The target was a DUF4192 domain-containing protein from Kitasatospora, possibly just one domain of it. Its site was a largely helical surface with a hydrophobic patch bordered by acidic residues, and the binder was a nanobody. Every structure and binding outcome described here was computed, not measured.

Target sequence: SRKAIIGGLDPVGPPADAAQCEALSRAEAVDALAREQRLALLDQAFAEFRAGARELDADRTAQLLLALRDRLVRDRGVEYARPDELAPAERLWRFLARRAVPPYEGCAVAPLTLLAWTSWVAGDTATARVVLGHVLRLAPGYLLAELLYESLNDGMTPQGLLAAVEAQRRRREEPGDATVPGEEPRPPAGGAPNAEAPPPA

Starting nanobody: DVQLVESGGGVVQPGGSLRLSCVASGYISSIYRIGWYRQAPGKEREKVAHIYSNGHTSYADSAKGRFTISRDESKNTVYLQMNSLRPEDTAAYYCRALSFGLSPEYWGQGTLVTVSS

Here is the predicted structure of the unmutated complex.
Amino acid sequence: SRKAIIGGLDPVGPPADAAQCEALSRAEAVDALAREQRLALLDQAFAEFRAGARELDADRTAQLLLALRDRLVRDRGVEYARPDELAPAERLWRFLARRAVPPYEGCAVAPLTLLAWTSWVAGDTATARVVLGHVLRLAPGYLLAELLYESLNDGMTPQGLLAAVEAQRRRREEPGDATVPGEEPRPPAGGAPNAEAPPPA
Amino acid sequence: DVQLVESGGGVVQPGGSLRLSCVASGYISSIYRIGWYRQAPGKEREKVAHIYSNGHTSYADSAKGRFTISRDESKNTVYLQMNSLRPEDTAAYYCRALSFGLSPEYWGQGTLVTVSS
């Protein structure tokens, strides 16, 4: 049911919640790491889940939750979508979402969106729809969740987006690829008129 | 970057027709979906129609049966054919593109449609 799906994603309770909250407060410096270092944190955690891990310590968990606020780190998570990657990705996103304990509930937005994407690719459209609806109540206007939710409600299947995601991943994996104009991060487009100003850091 | 330029708005009588155009330029190979949205004075912007890169279309209930979204790939143009127009269709109409890479949205400047007798 919808309530059972969402309830299974509630933050962990005592005593784990207090330990995780403290780790999140310590990890605020993760924003000072280079993006490549933040991507490596995610790739390493995924490799461990792929090898059978079901949890991470509170400090690594906190670093990942904060790093996933970066769109490009989150987009790396979207790429874990090959058939043998779906189950460990789902486990990682569920684990991370439940560790966004108060007052850090906003950190669940990215892992929940990734969970919905992974579920949709895996064929569990019902879970994907329920989770995306929940994400958009938490964060109205979160663009990835809006895109996925609208596509799903429009009757799209994930295959079109998946093909684009796989093509992007292959370009990332090619040695020596310089940034091409279309691969650079775009500034937020949300109605802002000024194209001359660089985006905020 | 993707740039979108709308045209085709104007003043029309109830029951009339208009065809809006949205010309896309720049890095258009990245576009996943183009849509038309509208905003009437004092109201929130709302979906009118979507067209996806694979040709799939979707319409808001208010548009079904009266409006048609289509594209001409040779001109990089998306059209909104609006028939049986009503005064409540009066709004600024905007073209919106979402691109692959799970990233930015792009908006056109808007084109005004006025339906009045």

Numbering runs sequentially along each chain, without an antibody scheme. Initially, the binder's CDR2 gathered around target D154 and M156, its Y32 lay on target L147, M156 and L161, and CDR3 reached target D75, L144 and A164. Each candidate was made from the best design so far, the reference, and compared with it.

## Candidate 1: positions 50 and 56

The changes were H to L at position 50 and H to Y at position 56. Both histidines hydrogen-bonded to target D154, H56 through that residue's backbone, and H56 also lay against target M156. This variant was predicted to lose much of its affinity. It could not be placed reliably. Leucine cannot hydrogen-bond through its side chain, a plausible cost, but the tyrosine may have contributed.

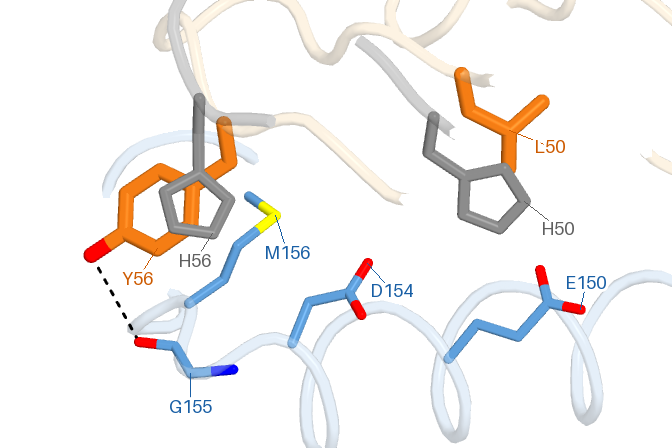
H to L at 50 and H to Y at 56 near target D154 and M156, with old side chains gray, new ones orange and target residues blue. Throughout, dashed lines are the polar contacts of just the one model drawn; the text goes by what most predictions agree on, which may be fewer bonds.

## Candidate 2: positions 27 and 52

Y to H at position 27 came with Y to N at position 52. Y27 had no lasting contact, whereas Y52 rested on target S151, D154 and M156 and hydrogen-bonded to D154. The predicted consequence was greatly weakened binding. No trustworthy pose emerged, and I suspect the loss of the well-connected Y52.

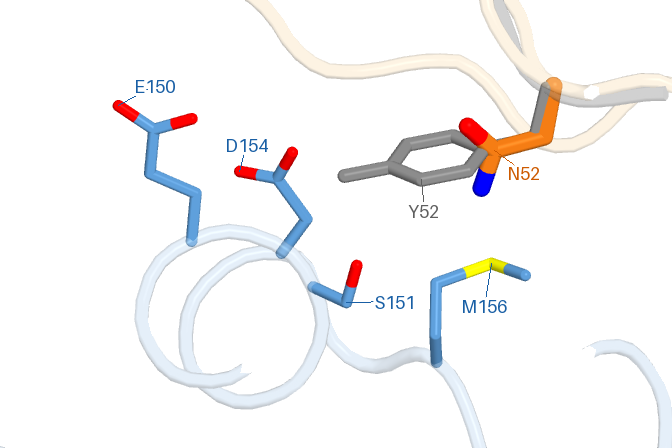
Y to N at 52, overlaid on the earlier pose, near target S151, D154 and M156.

## Candidate 3: positions 58 and 103

This candidate combined S to V at position 58 with S to A at position 103. S58 touched and hydrogen-bonded to target D154, while S103 grazed target R71. This form was predicted to grip the target more tightly, and it became the reference.

V58 still lay against D154, and A103 brushed target R71 and R186. As the pose shifted, binder K47 moved its salt bridge from D154 to target E150, binder L98 settled on target L147, and binder P104 on R71. Better seating may explain the gain, though neither change could be credited alone.

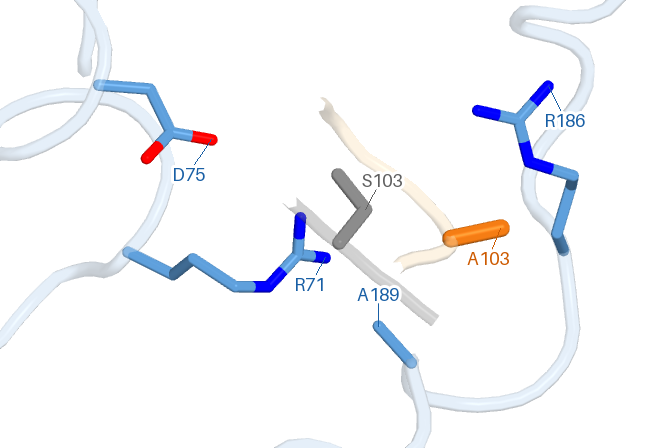
S to A at 103 near target R71 and R186.

## Candidate 4: position 52

The only change was Y to F at position 52, whose ring lay on target S151, D154 and M156 and whose hydroxyl bonded to D154. The variant was predicted to lose affinity heavily. No convincing pose was found. Since phenylalanine keeps the ring, the hydroxyl's bond to the aspartate was probably important.

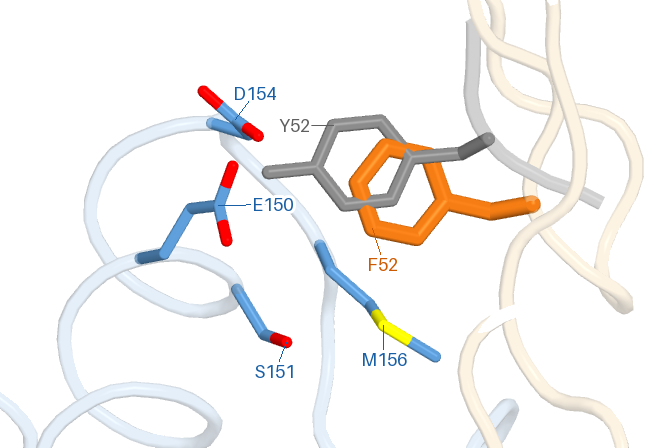
Y to F at 52 near target S151, D154 and M156.

## Candidate 5: positions 33 and 105

R to M at position 33 was paired with E to S at position 105. R33 formed a salt bridge with target E150, and E105 leaned on target L143. The computed consequence was weaker binding.

M33 found no stable partner, and S105 hydrogen-bonded to target E196. Binder R96 took up E150, K47 returned to target D154, and Y32 lost its bond to target S151. Removing a positive charge beside an acidic surface was a likely cost.

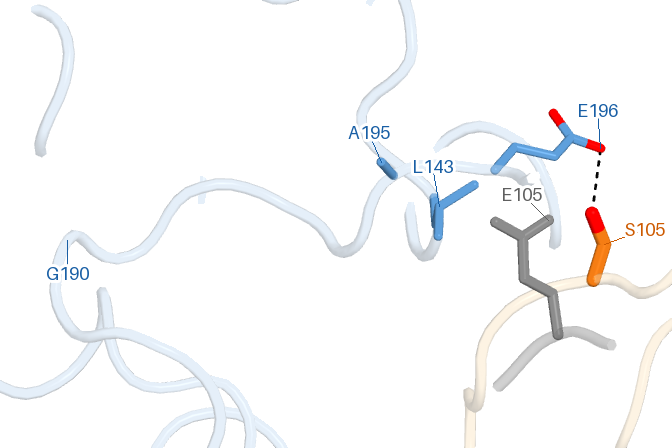
E to S at 105 near target L143 and E196.

## Candidate 6: positions 27 and 105

Here the changes were Y to A at position 27 and E to I at position 105. Y27 skimmed target R171, and E105 rested on target L143. This form was expected to grip less tightly. A27 made no regular contact, I105 touched L143 and target E196, and binder P104 left target R71. These small differences did not clearly explain the loss.

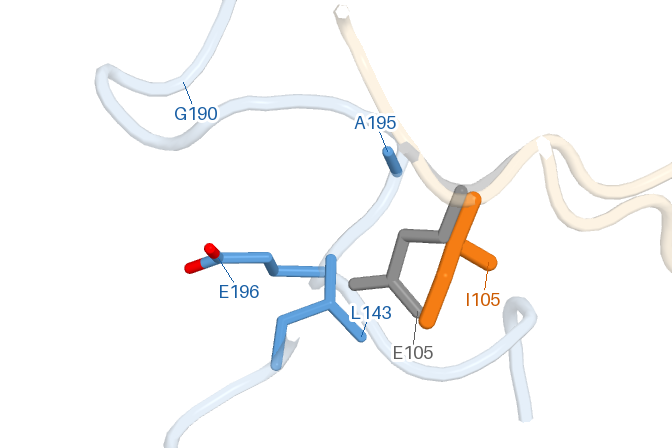
E to I at 105 near target L143 and E196.

## Candidate 7: position 98

The change was L to R at position 98, where leucine sat on target L147. The variant gained predicted affinity and became the reference.

R98 kept L147, added packing and a backbone hydrogen bond with target L143, and formed a salt bridge with target E146. Binder L102 also reached target L161. Arginine seemed to suit this border: its aliphatic stem could cover the leucines while its charged tip met the acid.

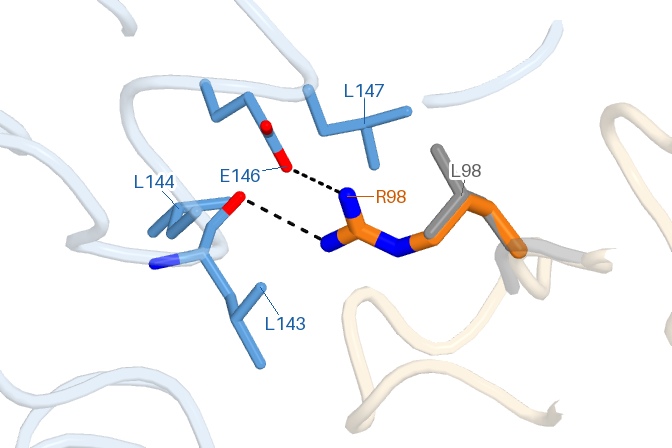
L to R at 98 near target L143, E146 and L147.

## Candidate 8: position 104

P to G at position 104 removed a ring that only grazed target R71 and L143. The predicted consequence was essentially preserved binding, and the reference stayed. G104 had no persistent contact, suggesting that the proline had contributed little.

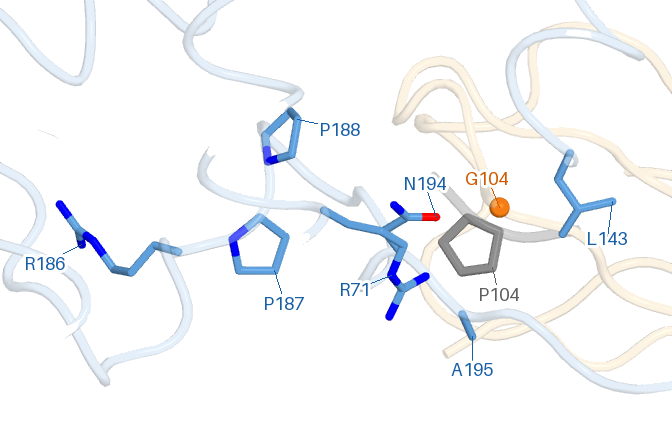
P to G at 104 near target R71 and L143.

## Candidate 9: positions 27 and 106

Y to R at position 27 accompanied Y to M at position 106. Y27 had no regular partner, and Y106 brushed target P185. This form was predicted to grip far less tightly.

Neither new residue engaged the target, but the pose moved: binder R96 and R98 lost their salt bridges to target E146, and L102 left target V78. The effect looked indirect, perhaps through loop shape.

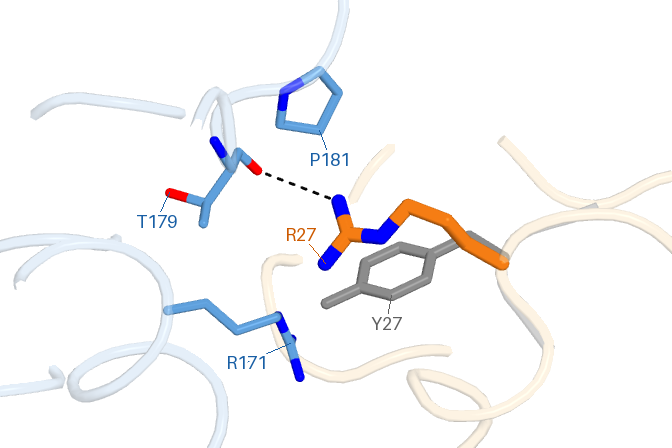
Y to R at 27, with the old binder overlaid on the new pose, near target R171, T179 and P181.

## Candidate 10: positions 104 and 105

The changes were P to H at position 104 and E to R at position 105. P104 skimmed target R71 and L143, while E105 lay on L143, close to the like charge of target E146. The variant lost affinity in the prediction.

H104 engaged target E183 and E184, and R105 formed a salt bridge with target E196, but binder R96 lost E146 and L102 lost target L161. The new partners belonged to the target's proline-rich tail, which is probably flexible and may have been a poor exchange for helical contacts.

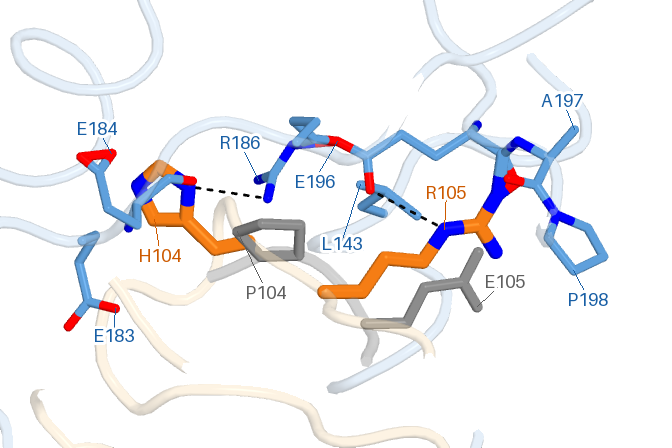
P to H at 104 and E to R at 105 near target L143, E183, E184 and E196.

## Candidate 11: position 101

G to F at position 101 put a ring where glycine had lightly touched target R71 and D75. The modelled consequence was much weaker binding.

F101 lay against target D75, A164, V165 and Q168, and binder F100 gained target V78 and V165. However, binder H50 lost its bond to target D154, R96 its bridge to target E146, and R98 its packing on target L143. With the rest of this loop unchanged, the ring apparently fitted at the expense of other anchors.

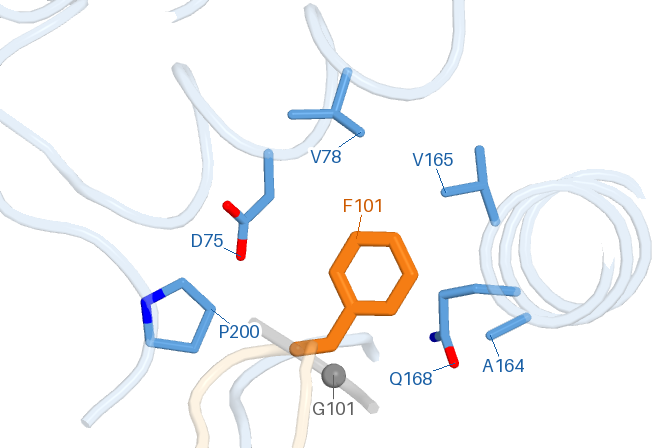
G to F at 101 near target D75, A164, V165 and Q168.

## Candidate 12: positions 52 and 100

Y to L at position 52 was joined by F to L at position 100. Y52 bonded to target D154 and lay on S151 and M156, while F100 touched target G160 and A164. This form was predicted to grip far less tightly. Its placement was unreliable. Losing the Y52 hydroxyl could have sufficed, leaving the effect of L100 unknown.

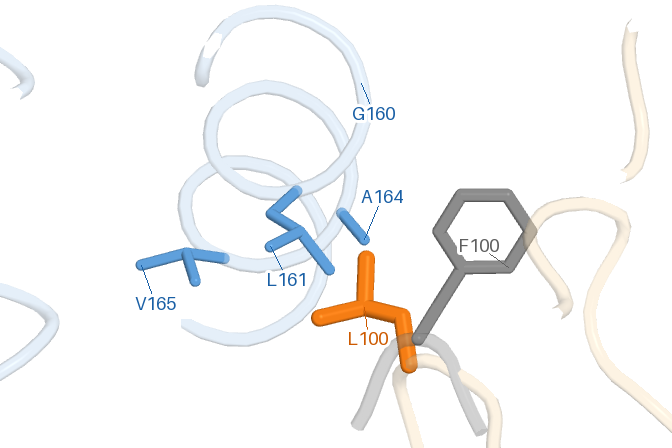
F to L at 100, overlaid on the earlier pose, near target G160 and A164.

## Candidate 13: positions 98 and 106

This candidate carried R to L at position 98 and Y to F at position 106. R98 engaged target L143, E146 and L147, and Y106 grazed target P185. The variant was computed to lose affinity. L98 only brushed the two leucines, and F106 had no lasting contact. Giving up arginine's polar bonds was the likely cause, consistent with candidate 7.

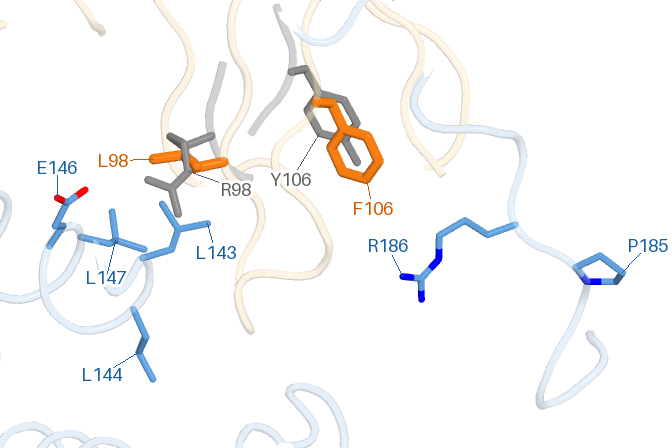
R to L at 98 and Y to F at 106 near target L143, E146, L147 and P185.

## Candidate 14: positions 98 and 99

R to F at position 98 came with S to A at position 99. R98 held target L143, E146 and L147, while S99 skimmed L147. The predicted consequence was weakened binding. F98 retained only L147, A99 made no stable contact, and binder R96 also lost E146. A ring seemingly could not replace the charge, although A99 was not tested separately.

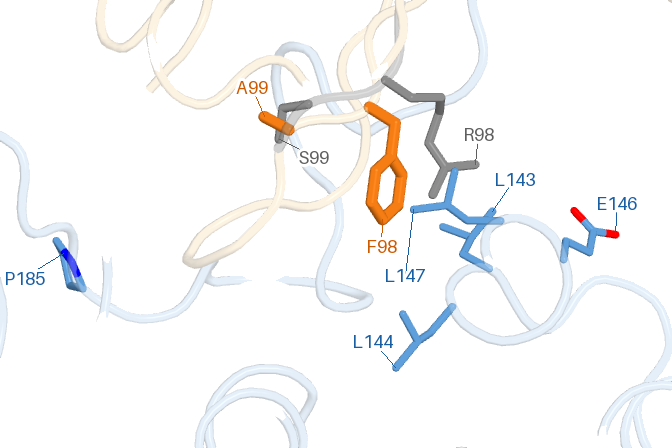
R to F at 98 and S to A at 99 near target L143, E146 and L147.

## Candidate 15: position 32

The change was Y to I at position 32. The tyrosine covered target L147, M156 and L161 and hydrogen-bonded to target S151. This form was expected to grip much less tightly.

I32 kept the leucines but lost M156 and S151, and binder L102 slipped off target V78 and L144. The shorter, branched side chain was probably unable to span the patch.

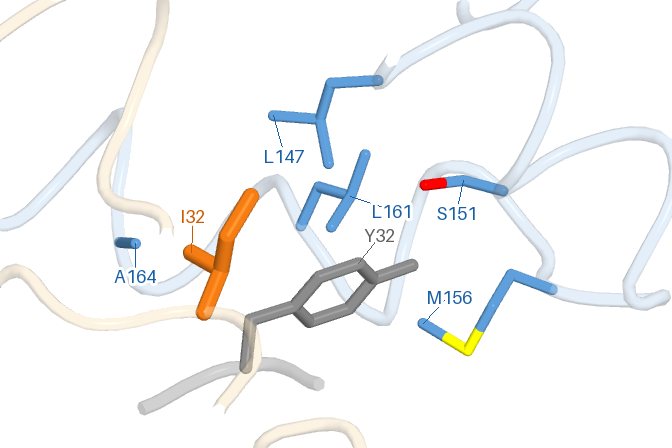
Y to I at 32 near target L147, S151, M156 and L161.

## Candidate 16: positions 101 and 104

G to F at position 101 was combined with P to L at position 104. Both old residues grazed target R71, with G101 also near target D75 and P104 near target L143. The variant was predicted to gain affinity and became the reference.

F101 lay on target A164, V165 and Q168, and L104 on target A192 and P193. Binder F100 left A164 for a hydrophobic pocket including target V78, W117 and L144. Y32 lost its bond to target S151, but the anchors lost in candidate 11 survived. Only position 104 distinguished those two candidates, so replacing the rigid proline may have let the loop accommodate F101.

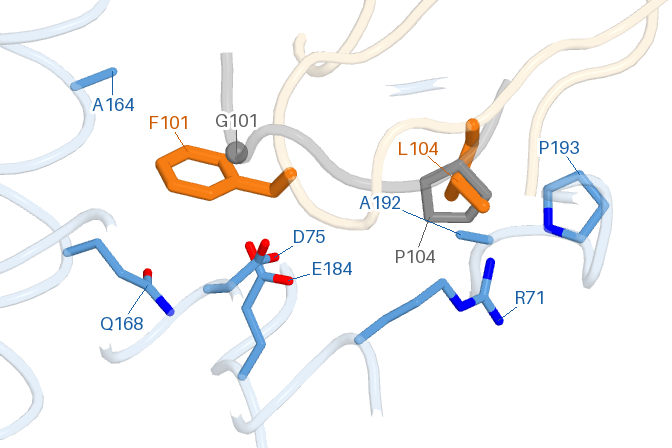
G to F at 101 and P to L at 104 near target A164, Q168, A192 and P193.

## Candidate 17: position 104

L to F at position 104 replaced the side chain resting on target A192 and P193. The computed consequence was roughly preserved binding, so the reference stood. F104 moved to target R71, P185, P187 and P188, while binder R45 and W107 picked up A192. The position seemed to tolerate either hydrophobic residue.

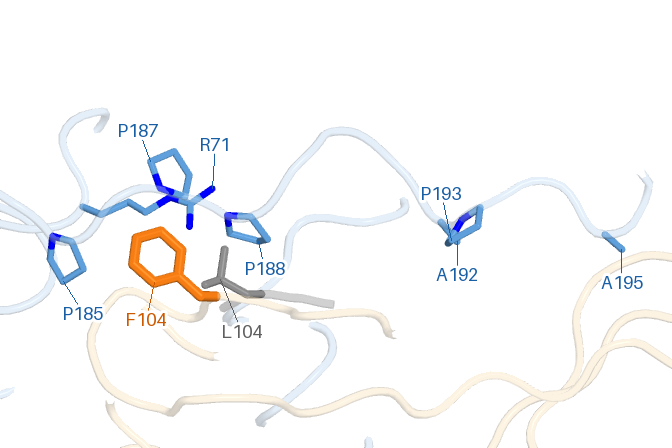
L to F at 104 near target R71, P185, P187, P188, A192 and P193.

## Candidate 18: positions 32 and 100

The changes were Y to A at position 32 and F to H at position 100. Y32 covered target L147, M156 and L161, and F100 sat among target V78, W117, L144, L147, L148, L161 and V165. This form was predicted to grip far less tightly.

A32 merely brushed L147 and L161, and H100 touched only target A164. New salt bridges from binder R33 to target D154 and R98 to target E150 did not compensate. Lost hydrophobic burial was the likely reason, though the two changes could not be separated.

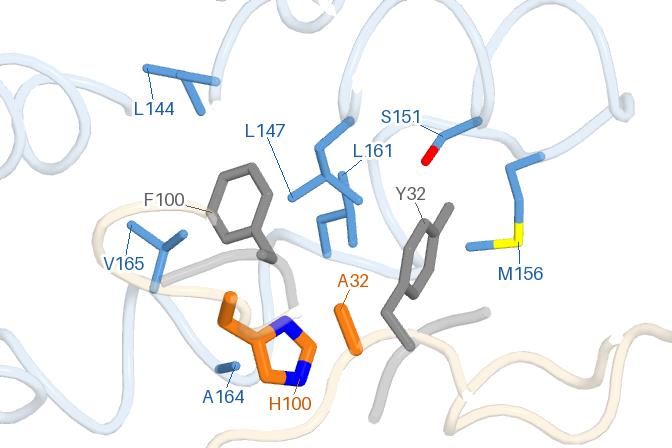
Y to A at 32 and F to H at 100 near target L144, L147, M156, L161 and A164.

## What the predictions favored

The best design was candidate 16, carrying V58, R98, F101, A103 and L104. It had a confidently modelled interface and was predicted to bind far better than the starting nanobody.

Final sequence: DVQLVESGGGVVQPGGSLRLSCVASGYISSIYRIGWYRQAPGKEREKVAHIYSNGHTVYADSAKGRFTISRDESKNTVYLQMNSLRPEDTAAYYCRARSFFLALEYWGQGTLVTVSS

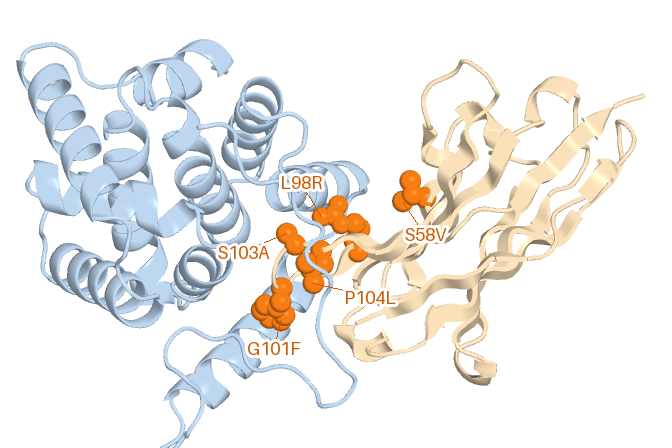
The final complex, with the target pale blue, the binder pale orange and side chains that differ from the start as orange spheres.

The predictions favored aromatic cover for the target's hydrophobic patch: binder Y32 across L147, M156 and L161, and F100 in the pocket by V78 and W117. F101 on target A164, V165 and Q168 was favored with leucine or phenylalanine at binder position 104, but not with proline.

Along the acidic border, they favored hydrogen-bond donors and positive charge. Binder Y52, H50 and H56 served target D154, R33 and K47 met target E150, and R96 and R98 met target E146. The clearest single-change evidence supported the Y52 hydroxyl and arginine at 98.

The things to avoid were removing that hydroxyl, shrinking Y32, making position 98 purely hydrophobic, and trading helical anchors for contacts with the target's tail.